The starting design is a small helical protein that lays two helices across a largely loop-built surface of its target, the probable chemoreceptor glutamine deamidase CheD from Bacillota. Every structure here is a prediction, and every verdict on binding is drawn from those predictions rather than from measurement.

Target sequence: MSQSIVIGISDYRFAKAPEVLVTYALGSCVGVCLYDKVTKVGGLSHIMLPDSTNFSNKDINRKKFADTAIVDLVQDMKKLGVGNNRLVAKIAGGAQMFEVQAGSKLGAIGERNIICVKQVLSQLRIPIIAEDTGLNFGRTQYFDLATGIMKIQSLNRRIEEF

Starting binder: QSISEEEYQEEFAELKKNFKKFVKKLGKNPTDEEIEQILNNAIDELELLRELLEDGDDDDDDDLTDEEFEEDIDEFAQYIREFAQ

This is the structural model for those sequences.
Amino acid sequence: MSQSIVIGISDYRFAKAPEVLVTYALGSCVGVCLYDKVTKVGGLSHIMLPDSTNFSNKDINRKKFADTAIVDLVQDMKKLGVGNNRLVAKIAGGAQMFEVQAGSKLGAIGERNIICVKQVLSQLRIPIIAEDTGLNFGRTQYFDLATGIMKIQSLNRRIEEF
Amino acid sequence: QSISEEEYQEEFAELKKNFKKFVKKLGKNPTDEEIEQILNNAIDELELLRELLEDGDDDDDDDLTDEEFEEDIDEFAQYIREFAQ
């Protein structure tokens, strides 16, 4: 019986067990799963871009950026009773989807997303306990809140558990 | 971070070339599900390009309308589907 909550690009959701969170089409984007196994509260953020400070100050969507979305998700999860010291992270995505070439602003965007996500999680003292990032293929990310298991399905139907 | 209209067009073309490589990795007769997965990834990357273009200045004249963006998505999808057959 599917009880999946679908997270779109530049968005995040949080919930309790037994929900399953899913986000499709992780290319350059990074999917960040956060989990407190005591409360079985978890969240999934589909990060499009690394750093909000390089963008206009007008009405930015804070859910697009690693530096704002992860912070906001943690704050929201606290409303459901998570312990700050109990959160762990599992991350996926950040693939190279644009050619790397001289002068290109976009060739390393997946790698920059990974770097910024790791920096933000480090600043929040949230350990990354599983990672399936980089390379050059798209991923679908499932996060089962009953178990804390992250499943990654790649283009060739390869499913891996983390 | 932002890109110009010229850079948008260049990256759009490069993205098509790169996604053609992803289709080649599927081999002959990729399934409809495999093609849809590639196109869903492409749409997300196109949304990223649109975001970078629209951040470039305060003048809304450079922004893509939703209709113009849908036309770019359709062009991309047609390119990929034609290559995959």
């Amino acid at each position: 019986m599917s009880q999946s909550i679908v997270i779109g690009i530049s968005d995040y959701r949080f919930a309790k067990a037994p929900e399953v969170l899913v986000t499709y089409a992780l290319g350059s984007c990074v999917g960040v799963c956060l989990y407190d196994k005591v409360t079985k509260v978890g969240g999934l953020s589909h990060i499009m871009l690394p750093d909000s400070t390089n963008f206009s100050n007008k009405d930015i969507n804070r859910k697009k950026f690693a530096d704002t979305a992860i912070v906001d998700l943690v704050q929201d999860m606290k409303k459901l009773g998570v312990g700050n010291n109990r959160l762990v992270a599992k991350i996926a995505g950040g693939a190279q989807m644009f050619e790397v070439q001289a002068g290109s602003k976009l060739g390393a965007i997946g790698e920059r997303n990974i770097i910024c996500v790791k920096q933000v999680l480090s600043q929040l003292r949230i350990p990354i306990i599983a990672e399936d990032t980089g390379l050059n293929f798209g991923r679908t990310q499932y996060f089962d809140l009953a178990t804390g298991i992250m499943k990654i399905q790649s283009l060739n139907r390869r499913i891996e558990e983390f | 971070q932002s890109i110009s209209e010229e850079e948008y067009q260049e990256e759009f073309a490069e993205l098509k070339k790169n996604f053609k490589k992803f289709v080649k990795k599927l081999g002959k007769n990729p399934t409809d599900e495999e093609i849809e997965q590639i196109l869903n990834n492409a749409i997300d990357e196109l949304e990223l390009l649109r975001e970078l273009l629209e951040d470039g200045d305060d003048d809304d004249d450079d922004d893509l309308t939703d209709e113009e963006f849908e036309e770019d998505i359709d062009e991309f999808a047609q390119y990929i589907r034609e290559f995959a057959q």

The binder's first helix runs past the target's Met97, Phe98 and Glu99. Its second stretches from target Leu155, past Ser28, to Phe55, where the binder's N-terminus also rests. This design is the initial baseline, and each mutant is built on and compared with the best design so far.

What happens with Q1M and L52I? The binder's Gln1 hydrogen-bonds to target Asn54 and Arg112 and lies against Phe55, while its Leu52 touches target Phe55 and Leu106. The pair is expected to help, and becomes the baseline. Met1 gives up the Arg112 bond but adds packing against target Lys105 and Ile109, and Ile52 sits between target Leu49 and Leu106. Better nonpolar packing may explain the gain, though either substitution could be responsible.

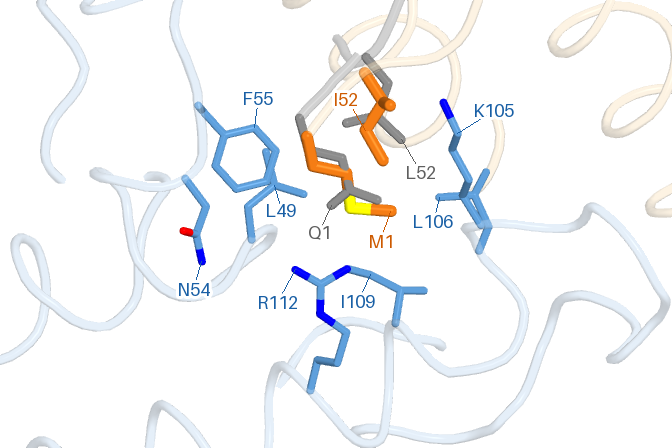
Q1M and L52I near target Leu49, Phe55, Lys105 and Leu106, with old side chains in gray, new ones in orange and target residues in blue. Throughout, dashed lines are the polar contacts of just the one model drawn; some don't hold up in repeat predictions, and the text doesn't count them.

How do E33A and E45I fare? The binder's Glu33 has no lasting contact, whereas Glu45 hydrogen-bonds to the backbone and side chain of target Ser28 and lies against Met97 and Phe98. This mutant is expected to hurt badly and is dropped. No reliable bound arrangement emerges, so there are no new contacts to inspect. The likelier cause is Ile45, whose hydrocarbon side chain cannot make those hydrogen bonds.

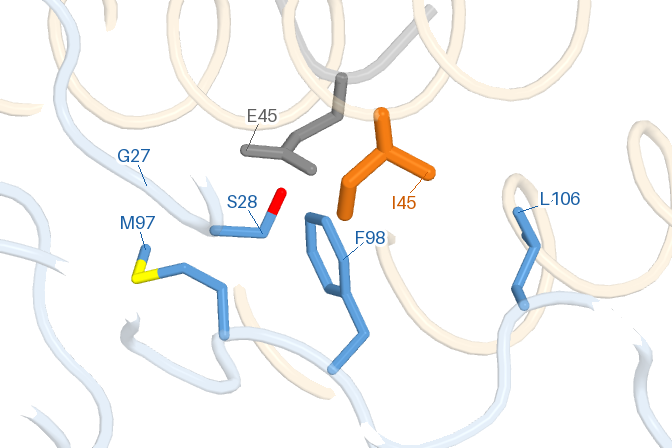
E45I beside target Ser28, Met97 and Phe98.

What about E45D, which shortens that Ser28 partner, together with D55L? The binder's Asp55 rests on target Phe55 and hydrogen-bonds to Ser56 and the Asn57 backbone. The combination is expected to hurt, so the baseline stands. Asp45 still bonds to target Ser28 but packs less against it, and Leu55 keeps only the Phe55 contact. The lost polar grip at binder position 55 is a plausible cause, perhaps along with aspartate's shorter reach.

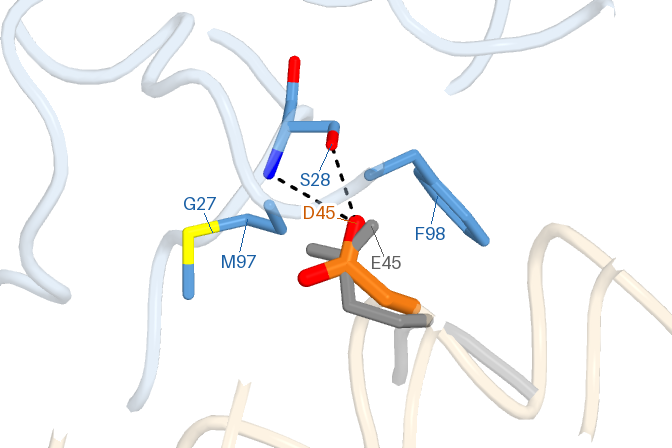
E45D with target Gly27, Ser28, Met97 and Phe98.

Do Q37M and N41W suit the second helix? The binder's Gln37 touches target Leu155, and Asn41 now only grazes target Ala25, Leu26, Gly27, Met97 and Gly138. The substitutions are expected to hurt and are not kept. Met37 still meets target Leu155, and Trp41 presses on Ala25, Gly138 and Leu155. The added contacts do not explain the setback, although a rigid double ring may fit poorly so near the target's backbone.

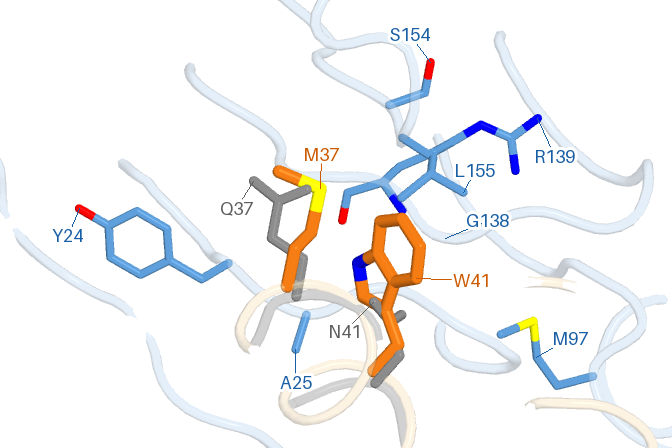
Q37M and N41W around target Ala25, Gly138 and Leu155.

What if D55L is paired with L15A? The binder's Leu15 leans on target Phe98, and Asp55 holds the loop around target Ser56. Here the change is expected to hurt considerably, and it is discarded. Ala15 still reaches Phe98, with less surface to offer, and Leu55 again makes no hydrogen bonds. Binder Met1 also loses target Asn54 and Phe55, and binder Glu7 its salt bridge, suggesting that this whole end of the interface loosens.

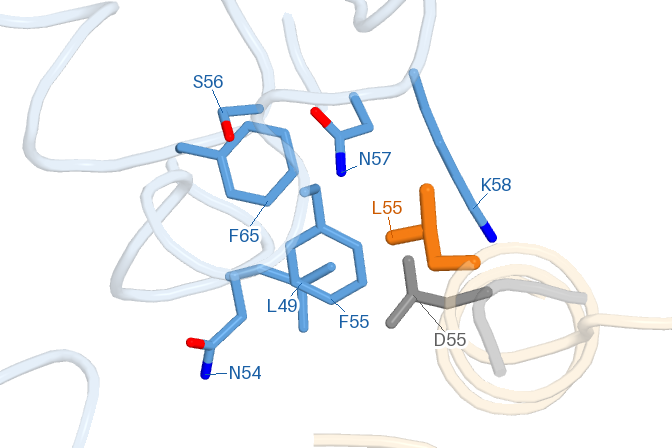
D55L next to target Phe55, Ser56 and Asn57.

How does serine do in Asp55's place, with D55S and E7L? The binder's Glu7 forms a salt bridge with target Lys105. The mutant is expected to hurt a great deal, leaving the baseline unchanged. Leu7 finds no stable partner, Ser55 retains only target Phe55, and binder Met1 again slips away. Both substitutions remove an acid from a polar partner, and serine's hydroxyl seems no replacement for a carboxylate here.

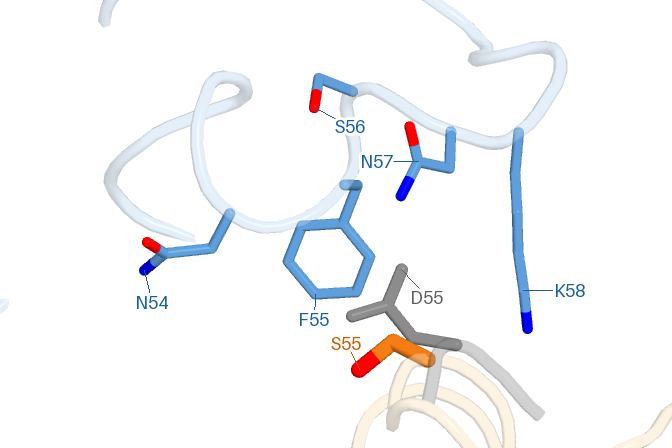
D55S by target Phe55, Ser56 and Asn57.

What comes of E33D and L48A? The binder's Glu33 stays clear of the target, while Leu48 nestles among target Met48, Leu49 and Phe98. These substitutions are expected to hurt severely and are set aside. Asp33 remains out of contact, and Ala48 reaches only Met48. Trimming leucine to a methyl group probably leaves a gap in this hydrophobic patch.

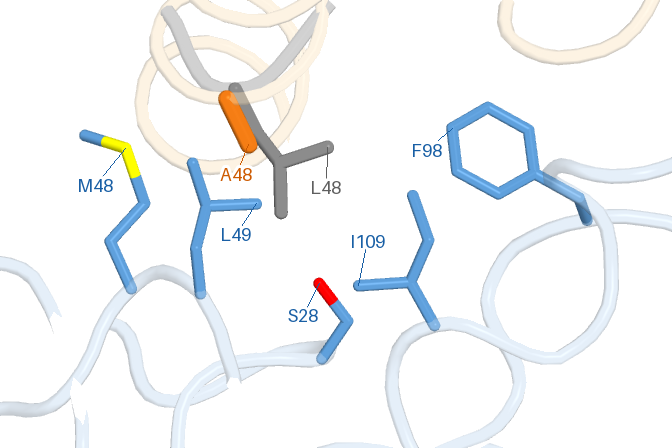
L48A facing target Met48, Leu49 and Phe98.

What is the effect of N18Y and N41F? The binder's Asn18 hydrogen-bonds to the backbone of target Met97 and touches Glu99, and Asn41 sits lightly by target Ala25 and Gly138. The pair is expected to hurt heavily and goes no further. Tyr18 bonds instead to the target's Asn136 backbone, while Phe41 spreads across Ala25, Leu26, Gly138, Arg139 and Leu155. Binder Glu11 loses its bond to target Ser104, and binder Phe22 leaves Met97, so the rings may be pushing the first helix out of position.

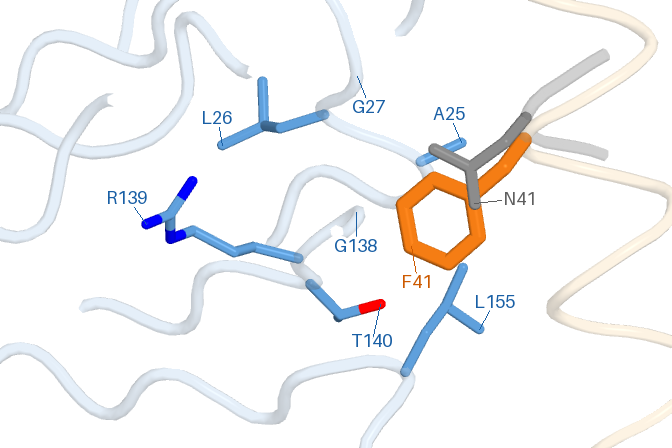
N41F among target Ala25, Leu26, Gly138, Arg139 and Leu155.

And N41L, accompanied by E14G? Like Asn41, the binder's Glu14 only brushes the target, in its case at Glu99 and Gln101. This mutant is expected to help, and it takes over as the baseline. Leu41 settles against target Ala25, Met97 and Gly138, and binder Asn18 gains a bond to the Phe98 backbone. Leucine may fill a space that suits rings poorly. Gly14 hardly touches the target, but removing an acid near Glu99 could also contribute.

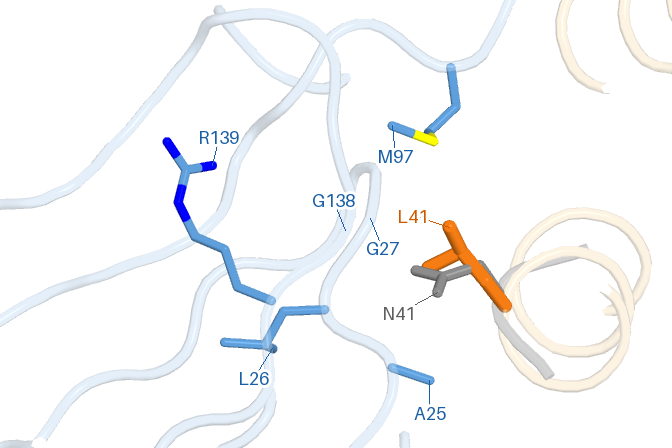
N41L with target Ala25, Met97 and Gly138.

Where do K25T and L26M lead? The binder's Lys25 skims target Asn136 and Asn156, and its Leu26 rests against target Leu155. They are expected to hurt, so neither is carried forward. Thr25 makes no lasting contact, and Met26 trades the Leu155 packing for a backbone hydrogen bond with target Arg157. Binder Asn18 also loses target Phe98 and Glu99, so the first helix may be less well seated.

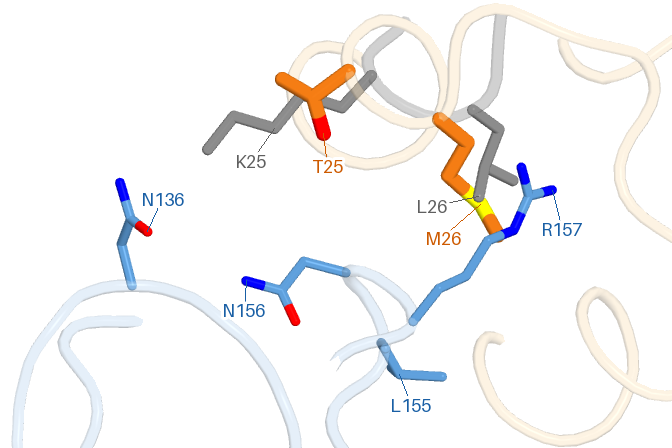
K25T and L26M near target Asn136, Leu155, Asn156 and Arg157.

How much do I3N and N40T matter? The binder's Ile3 lies against target Lys105, and Asn40 just reaches target Ala25. The mutant is expected to hurt markedly and is rejected. Thr40 packs against Ala25, but Asn3 loses Lys105, and binder Met1 lets go of target Asn54, Phe55 and Lys105. Isoleucine probably helps hold the N-terminus down by covering the hydrocarbon stem of that lysine.

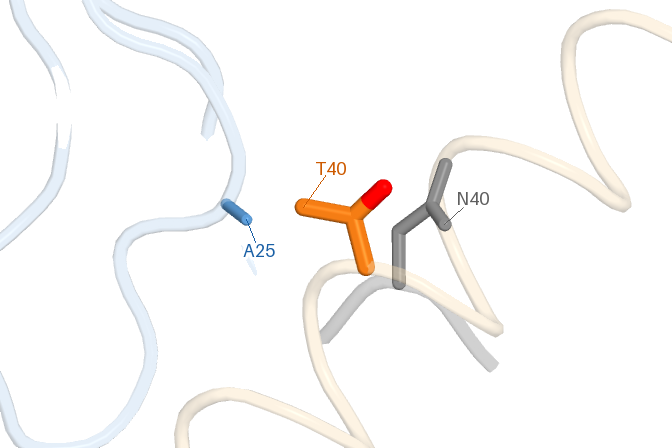
N40T beside target Ala25.

What if Asn40 is changed by N40M, alongside K21L? The binder's Lys21 forms a salt bridge with target Glu99. This pair is expected to make little difference, and the baseline stays. Met40 rests on target Tyr24 and Ala25, while Leu21 falls out of contact and binder Lys17 comes to touch Glu99. Either the salt bridge is worth little or the new contacts offset its loss.

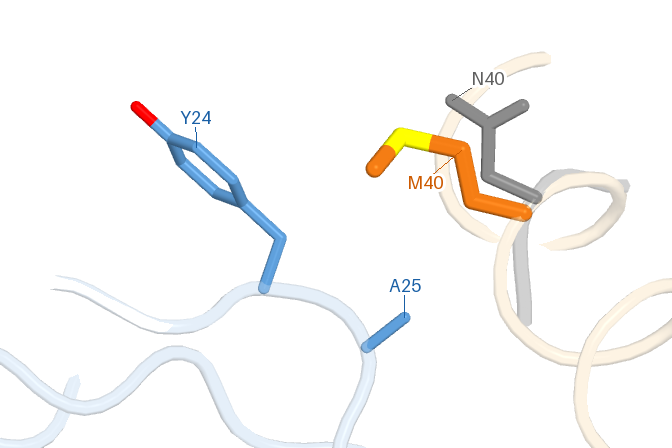
N40M with target Tyr24 and Ala25.

What follows from D44N and E51S? The binder's Asp44 touches target Ile9, and Glu51 lies against target Met48 while forming a salt bridge with Lys64. Together they are expected to help, and they enter the baseline. Asn44 keeps Ile9 and adds a hydrogen bond to the target's Ala25 backbone, while Ser51 hydrogen-bonds to Lys64. An amide can donate to a backbone carbonyl where a carboxylate cannot, which may account for the gain, though neither substitution is tested alone.

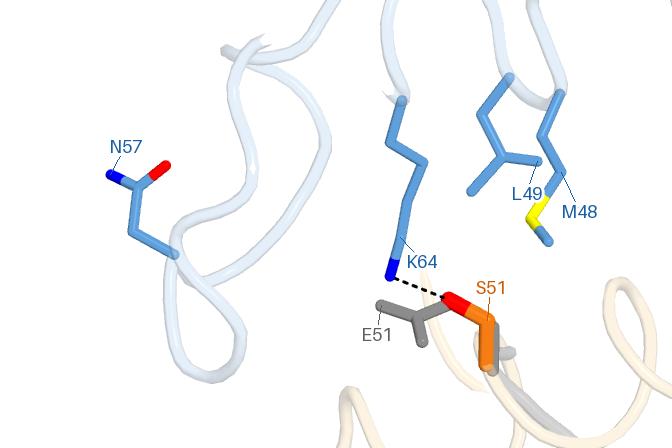
E51S near target Met48 and Lys64.

How are E10D and F22R received? The binder's Glu10 has no regular partner, and Phe22 packs against target Met97. The mutant is expected to leave binding about the same and is not adopted. Asp10 is likewise unengaged. Arg22 keeps Met97 and bonds to the backbone of target Gln96 and Asn136, but binder Leu15 loses its own contact with Met97, so gains and losses may cancel.

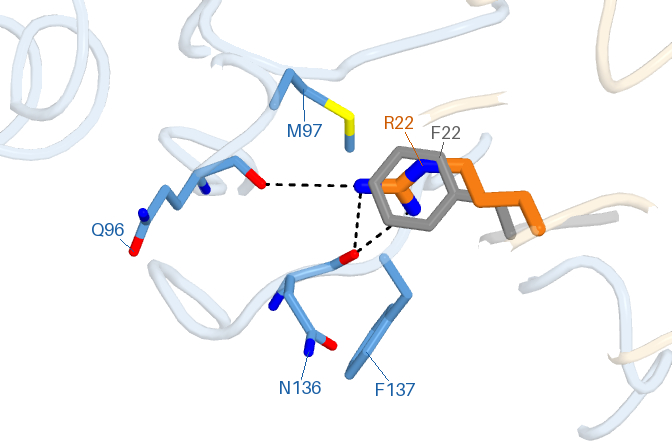
F22R with target Gln96, Met97 and Asn136.

What do F19I and E45Q bring? The binder's Phe19 rests on target Met97, and Glu45 is the partner of target Ser28. The combination is expected to hurt, and the baseline holds. Ile19 scarcely reaches Met97, whereas Gln45 preserves both hydrogen bonds to Ser28. Thinner cover over Met97 could be the cause, as could weaker bonds from an uncharged amide.

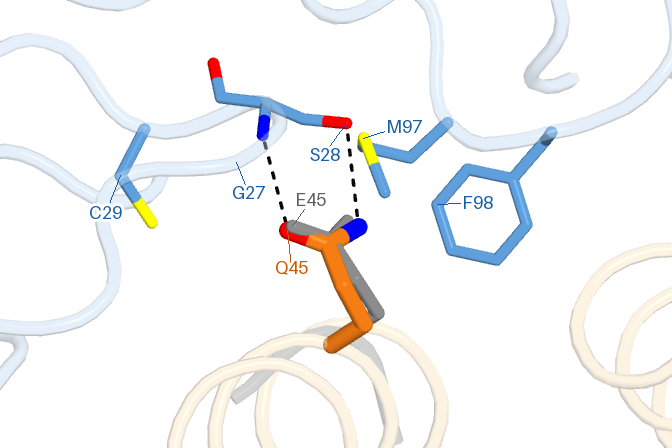
E45Q by target Gly27, Ser28, Met97 and Phe98.

What happens when F22R is joined by E67A? The binder's Phe22 sits on target Met97, and Glu67, in the third helix, is away from the interface. The pair is expected neither to help nor to hurt appreciably, and is not retained. Ala67 makes no contact, and Arg22 again packs on Met97 and bonds to the target's Asn136 backbone. Arginine's long stem seems able to stand in for the ring.

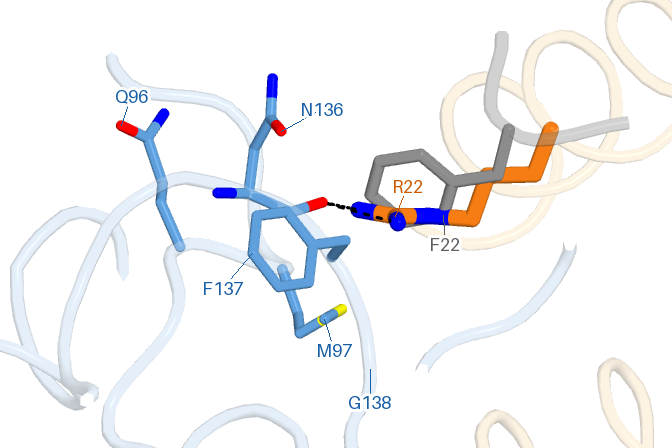
F22R alongside target Met97 and Asn136.

The best design overall carries Q1M, E14G, N41L, D44N, E51S and L52I. It is predicted to bind far better than the starting design, with a confidently modelled interface.

Final binder: MSISEEEYQEEFAGLKKNFKKFVKKLGKNPTDEEIEQILNLAINELELLRSILEDGDDDDDDDLTDEEFEEDIDEFAQYIREFAQ

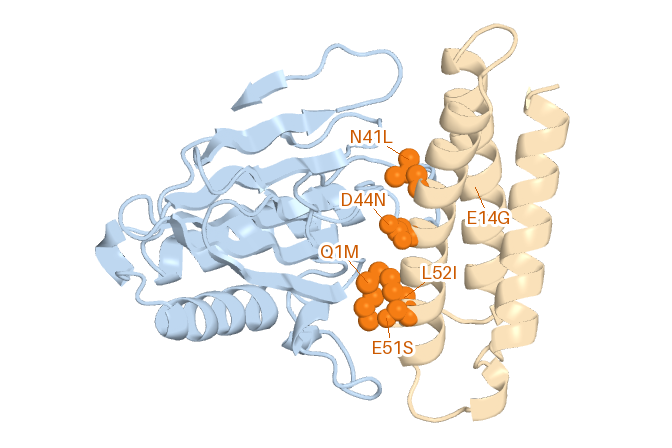
The final complex, with the target in pale blue, the binder in pale orange and the side chains that differ from the start as orange spheres.

Because the substitutions come in pairs, lessons about single positions remain inferences. The predictions favor full hydrophobic cover of target Met48, Leu49, Met97, Phe98 and Leu106, supplied by binder Leu15, Phe19, Leu48 and Ile52, with binder Leu26 against target Leu155. At binder position 41 they prefer leucine to an aromatic ring, and at the N-terminus they favor nonpolar Met1 and Ile3 against target Lys105.

Among the binder's polar residues, they favor Glu45 at target Ser28, Asp55 at target Ser56 and Glu7 at target Lys105. They also favor the amides of Asn18 and Asn44 facing target backbone, and a serine at binder position 51 can serve target Lys64. Binder positions 21 and 22 appear more forgiving. The changes to avoid are replacing those three acids, shrinking the hydrophobic core contacts, loosening the N-terminus and putting bulky rings at binder positions 18 or 41.